# Nanobody mutations against a bacterial SCP orthologue domain-containing protein

The target is a bacterial SCP orthologue domain-containing protein from Actinomycetes.

Target sequence: MPPRRRIPPEEGRAAVRDWEEHGESLDRSTLATAVRYALEELATRHPGRSVEVRVPPFGAAQAIEGPRHTRGTPPNVVETDAQTWLALVTGRVAWTDAQASGQVRDSGIRADLGGCLPLR

Starting nanobody, numbered sequentially: QVQLVESGGALVQPGGSLRLSCAASGFTSSYYVDSWYRQAPGKEREWVAAISSGFGRTSYEDSVKGRFTISRDDARNTVYLQMNSLKPEDTAVYYCARTDFENFDYETYWGQGTQVTVSS

This is the structural model for those sequences.
């Protein structure tokens, strides 16, 4: 089942391009759009509920097919900030480098986005 | 029934300090972001600071960085904004907000606001 989309792809791609040009100076509304669009892209390209990706304060998504528990165990979680998230999805930062530098926090043995990024 | 209640607004002198509180009740989500916003007379409401549930990742609007600190007491389900080195430009009604990511709909709930006035 494809996940819900709320951001028109043309608007989302434009917001990501704006981030690529402006970085940390990007206005908050456009930054939120870029973050949320990239989360929707991840969930669309890699549907599933095995990993929860969190990018506070703007959004979160579940993604990636894989084993899930039948009980209410904690999900596999990846949390990062907006700048790191967009750098990961655009390929400016490699997943393993972001993990090593502490820009990404993860919990759970399957909290790994290395095979899914970048989203080009 | 969900509720956010701000308190702690007061009249303070420039350079003074103040701590705002926001008590949350009735919420059931496990992942959310708490924020402070402010609205000066005749201006649009603007974001000030945010803190995520879970890892407690914080973020701040540039003009308050180094002066304001957002924090959370999970046992009391309360969010704080410690405001130091207050300036007349910080005069505003301060609003607490919670954005709920449990359903990935990003619904935001608002308190009624607390007045902060910085003047001689």
């Amino acid at each position: 089942m494809p996940p819900r989309r709320r951001i028109p792809p043309e608007e989302g791609r434009a917001a990501v391009r704006d981030w690529e040009e402006h970085g940390e100076s990007l206005d908050r509304s456009t930054l939120a759009t870029a973050v949320r669009y990239a989360l929707e892209e991840l969930a669309t390209r890699h549907p599933g509920r095995s990993v929860e990706v969190r990018v506070p304060p703007f959004g979160a998504a579940q993604a990636i097919e894989g084993p899930r528990h039948t009980r209410g165990t904690p999900p596999n979680v990846v949390e990062t900030d907006a700048q790191t998230w967009l750098a990961l999805v655009t390929g400016r930062v490699a997943w393993t480098d972001a993990q090593a530098s502490g820009q990404v926090r993860d919990s759970g043995i399957r909290a790994d986005l290395g095979g899914c990024l970048p989203l080009r | 029934q969900v509720q956010l209640v701000e308190s702690g607004g007061a009249l303070v002198q420039p350079g003074g300090s103040l701590r705002l509180s926001c008590a949350a009740s009735g919420f059931t989500s496990s992942y959310y972001v708490d924020s402070w916003y402010r609205q000066a007379p005749g201006k649009e409401r603007e974001w000030v600071a945010a803190i995520s549930s879970g890892f407690g990742r914080t973020s701040y609007e540039d003009s308050v960085k180094g002066r304001f600190t957002i924090s959370r007491d999970d046992a009391r389900n309360t969010v704080y904004l410690q405001m130091n080195s207050l300036k007349p430009e910080d005069t505003a009604v301060y609003y607490c907000a919670r954005t709920d990511f449990e359903n990935f709909d990003y619904e935001t709930y608002w308190g009624q606001g607390t007045q902060v006035t910085v003047s001689s």

The structures and binding effects described here, however plausible, are computed predictions rather than measurements.

## Y31W + A50N

Binder Y31, in CDR1, lies against target R54 and A60, while binder A50, in CDR2, touches target P57. The candidate performs about the same in silico, so the starting design remains the current lead. Both new side chains keep the same partners, which may explain the tie, although binder R57 loses contact with target P56.

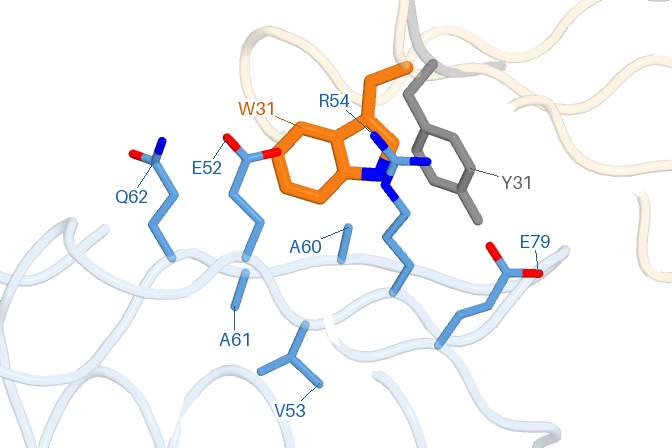
Y31W with the old side chain in gray, the new one in orange, and target residues including R54, A60 and E79 in blue. Dashes in these pictures mark polar contacts in a single prediction; the text follows the consensus of the predictions, so the two can differ.

## Y31D + F101D

Aspartates replace binder Y31 and CDR3 residue F101, which covers target P57, F58 and G59. The pair is computed to be strongly unfavorable. No reliable binding pose emerges. Losing two aromatic surfaces is a plausible cause, but the mutations cannot be judged separately.

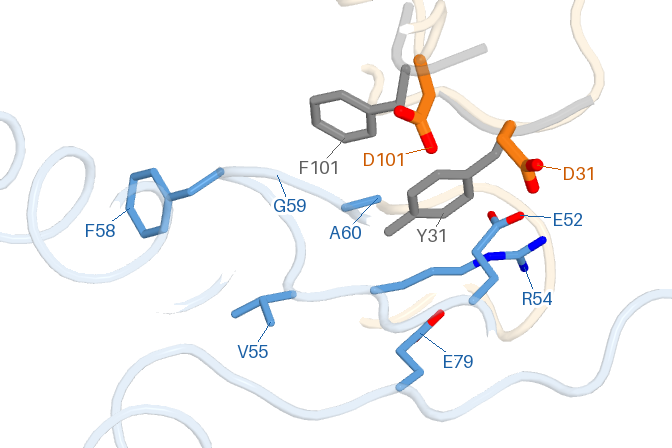
Y31D + F101D laid onto the earlier design's pose, with target R54, F58, G59 and A60.

## Y31W

Tryptophan alone replaces the binder tyrosine beside target R54 and A60. The modelled interaction gets much weaker. The nanobody cannot be placed with confidence, so no contacts explain the loss. A50N apparently offsets this cost in the first candidate.

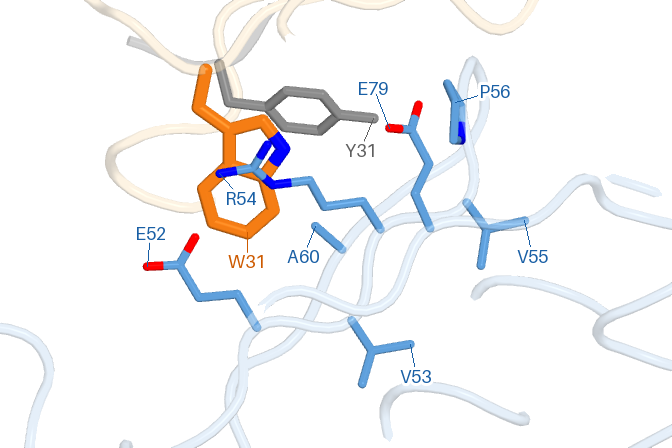
Y31W with target R54, P56, A60 and E79.

## Y106E

Binder Y106, in CDR3, touches target R36 and G59 and hydrogen-bonds to the backbone of target A60. The glutamate candidate underperforms badly in silico. Its pose is uncertain, and any attraction to the target arginine seems insufficient to replace the ring and its hydroxyl.

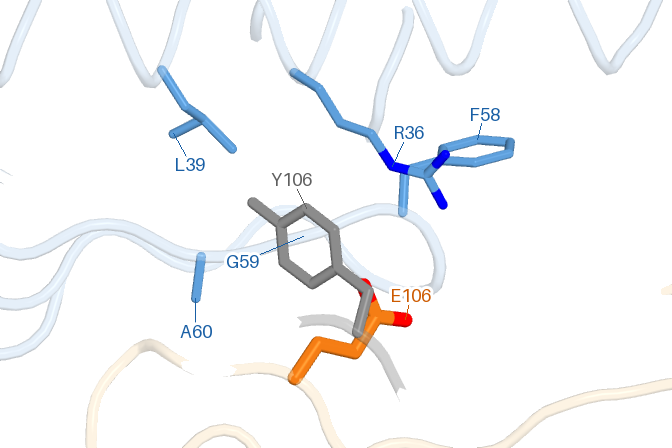
Y106E with target R36, G59 and A60.

## Y31W + D100E

The mutation of binder Y31, next to target R54 and A60, is paired with a longer acid at D100, a CDR3 residue without steady target contact. The modelled interaction gets much stronger, and this candidate becomes the current lead.

W31 keeps both partners, reaches target P56 and hydrogen-bonds to target E79. Binder N103 and F104 now touch target P3, and F104 also meets target R4. Binder R57 loses its salt bridge to target E79, while binder F101 and F104 leave target P57 and A60, respectively. Since Y31W alone is unfavorable, D100E makes the difference in this background. E100 also lacks steady target contact, so it may act by reshaping CDR3.

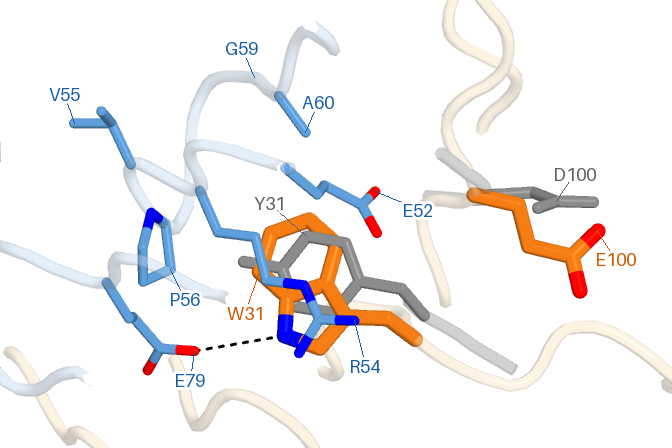
Y31W + D100E with target R54, P56, A60 and E79.

## V33T

Binder V33, in CDR1, rests against target P56 and P57. Threonine is computed to be highly unfavorable here. No dependable pose results. The two side chains are similar in size, which suggests that these prolines prefer a methyl group to a hydroxyl.

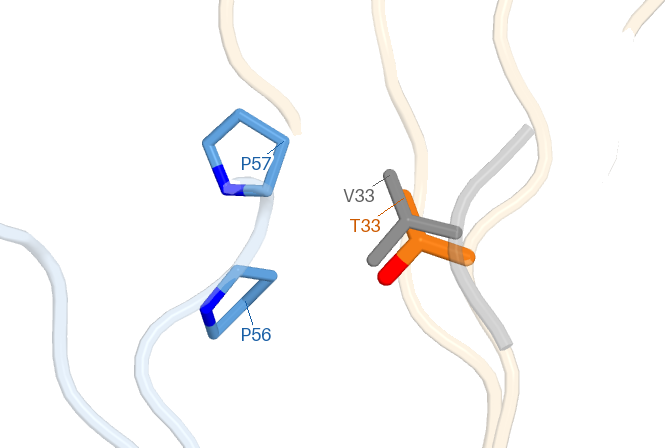
V33T with target P56 and P57.

## Y106N

In the current lead, binder Y106 lies along target R36 and hydrogen-bonds to it. With asparagine, the modelled interaction gets far weaker. The binding geometry is unresolved, but a short amide probably cannot match the reach and surface of tyrosine.

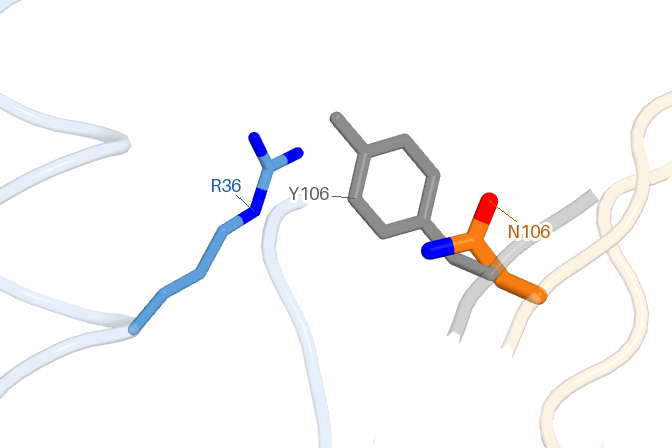
Y106N with target R36.

## A50N

Binder A50, still touching target P57, becomes asparagine. This candidate outperforms the current lead in silico and replaces it. N50 meets the same proline and gains no new partner. The larger side chain may fill the space more closely, though the contacts do not establish a reason.

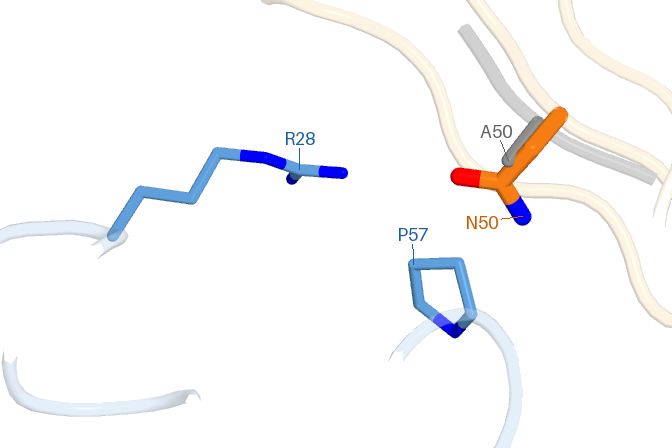
A50N with target R28 and P57.

## Y106W

Tryptophan replaces binder Y106, the hydrogen-bonding partner of target R36. The mutation is computed to be very unfavorable. W106 still touches the arginine but makes no hydrogen bond. Binder N103 also loses target P3, and binder F104 loses target R4 and R5. With glutamate and asparagine also disfavored, the site seems to need tyrosine's particular combination of ring and hydroxyl.

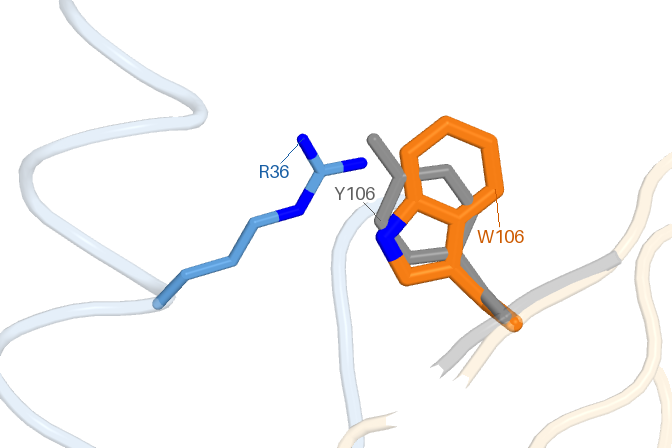
Y106W with target R36.

## R57S

Binder R57, in CDR2, touches target T80, forms a salt bridge with target D81 and hydrogen-bonds to the backbone of target Q103. With serine, the modelled interaction gets stronger, and the mutation joins the current lead. S57 trades those contacts for a hydrogen bond to target E79. A small neutral donor may suit this site because it serves the acid without bringing positive charge near target R105.

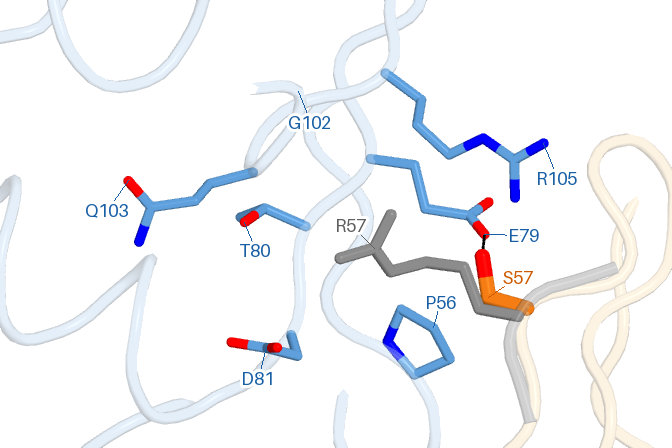
R57S with target E79, T80, D81, Q103 and R105.

## W31Y + S52G

Binder W31 spans target R54, P56 and A60, while CDR2 residue S52 touches target P56 and hydrogen-bonds to target E79. The candidate underperforms by a wide margin in silico. Y31 misses the proline, G52 makes no steady contact, and binder F104 loses target R4 and R5. Uncovering target P56 and removing the hydrogen bond could both contribute, and neither mutation is isolated.

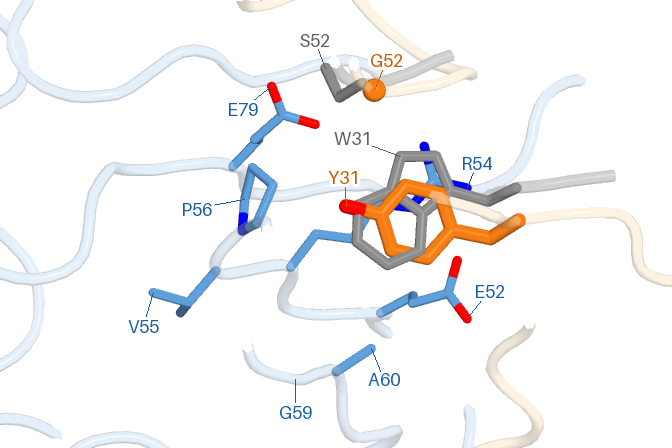
W31Y + S52G with target R54, P56, A60 and E79.

## S53K + F101W

Binder S53, in CDR2, only grazes target E79, and binder F101 sits against target F58 and G59. Together, the mutations are computed to be strongly unfavorable. K53 forms no salt bridge with the acid, while W101 adds target P57 and A60. These contacts do not explain the loss, and either mutation could be responsible.

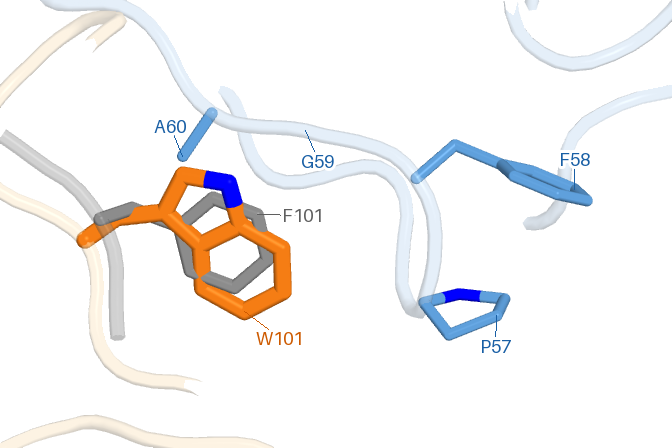
F101W with target P57, F58, G59 and A60.

## W31E

Glutamate replaces the binder ring that covers target R54, P56 and A60. The modelled interaction gets much weaker. E31 forms a salt bridge with target R54 but sits near the like charge of target E52. Binder F55 gains target V77 and S107, while binder F104 gains target L39 and loses R4, R5 and A43. Repulsion and lost ring packing probably outweigh the new ion pair.

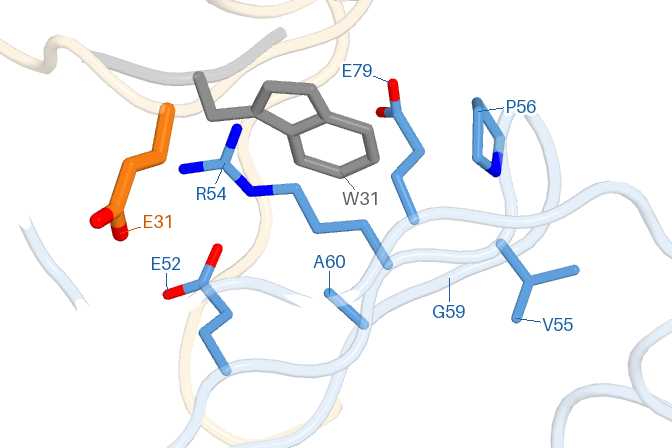
W31E with target E52, R54, P56 and A60.

## N50A

Binder N50, against target P57, returns to alanine. The reversion underperforms in silico. A50 only brushes the proline, binder F104 loses target R4 and R5, and binder N103 gains target Q62. This supports the inference that asparagine fills the site better.

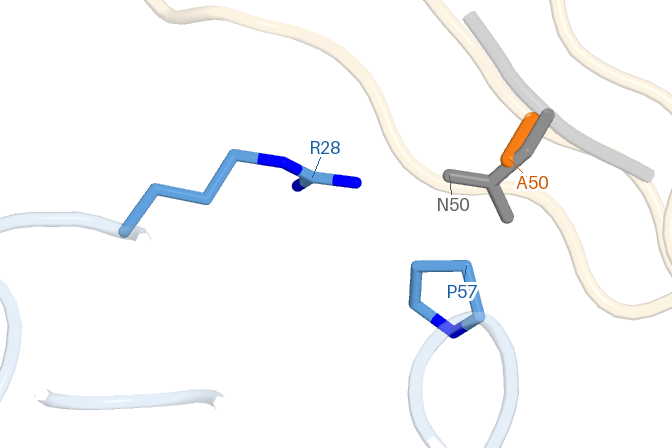
N50A with target R28 and P57.

## W31P + F104A

Proline replaces binder W31 over target R54, P56 and A60. Alanine replaces binder F104, which nestles among the target's P3–R6 loop, helical E40 and A43, and strand residue A61. The combination is computed to be highly unfavorable. P31 touches target E52 and R54, and A104 makes only a backbone hydrogen bond with target A60. Lost aromatic surface is the likely cause, though each mutation's share is unknown.

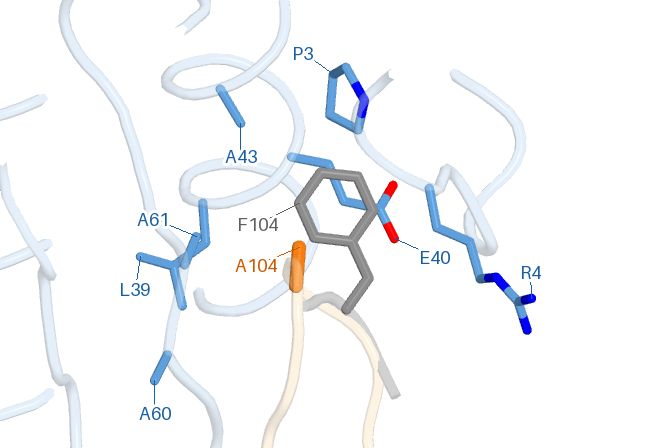
F104A with target P3, R4, E40, A43 and A61.

## W31L

Leucine takes the place of binder W31 against target R54, P56 and A60. The modelled interaction gets weaker, though less sharply than with glutamate. L31 touches target E52, R54 and A60 but misses P56. Binder S57 gains a hydrogen bond to target R105, and binder F104 loses target A61. A smaller nonpolar group appears to replace the indole only in part.

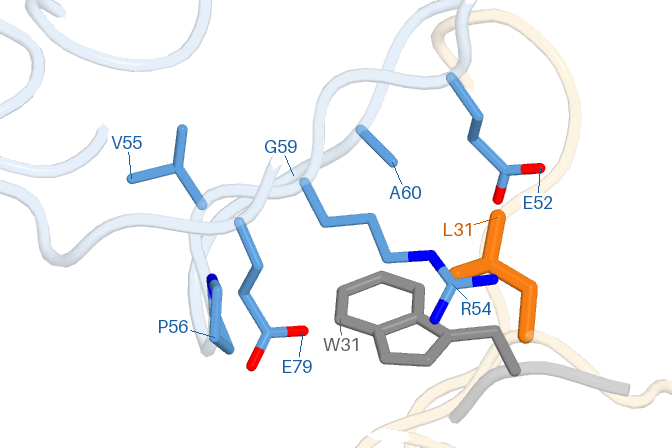
W31L with target E52, R54, P56 and A60.

## Y31W + A50N + R57S + D100E

The best design carries these four mutations and far outperforms the starting nanobody in silico, with a confidently predicted interface.

Final sequence: QVQLVESGGALVQPGGSLRLSCAASGFTSSWYVDSWYRQAPGKEREWVANISSGFGSTSYEDSVKGRFTISRDDARNTVYLQMNSLKPEDTAVYYCARTEFENFDYETYWGQGTQVTVSS

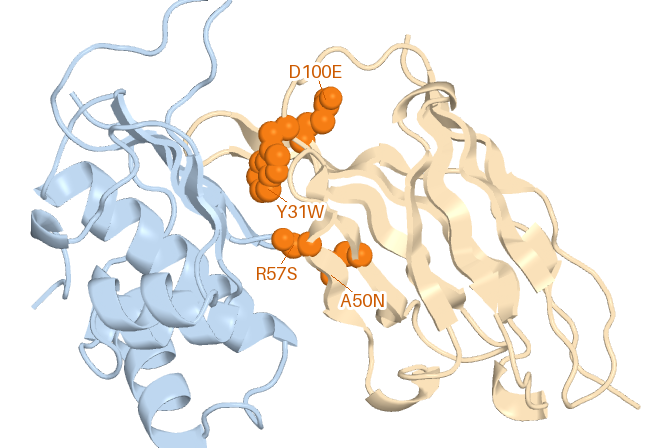
The whole final complex, with the target in pale blue, the binder in pale orange, and the Y31W, A50N, R57S and D100E side chains as orange spheres.

The predictions favor a binder that closely covers the target's P56–P57 loop and the neighboring strands. Binder W31 spans target R54, P56 and A60, but its benefit appears only alongside binder E100. Nonpolar V33 and the amide N50 on the binder meet the prolines, and binder F101 covers target F58 and G59. Near target E79, the favored design offers small neutral hydrogen-bond donors at binder positions 52 and 57.

In CDR3, the predictions favor tyrosine at 106 against target R36, and the best design seats F104 between the target's N-terminal loop and helix. Binder W47, F55 and D105 also contact target arginines, although their importance is untested.

The predictions disfavor a hydroxyl at binder position 33, acids in place of the interface aromatics, and a larger ring at 106. Despite the many arginines on this target surface, they favor fitted packing and hydrogen bonds over added charge.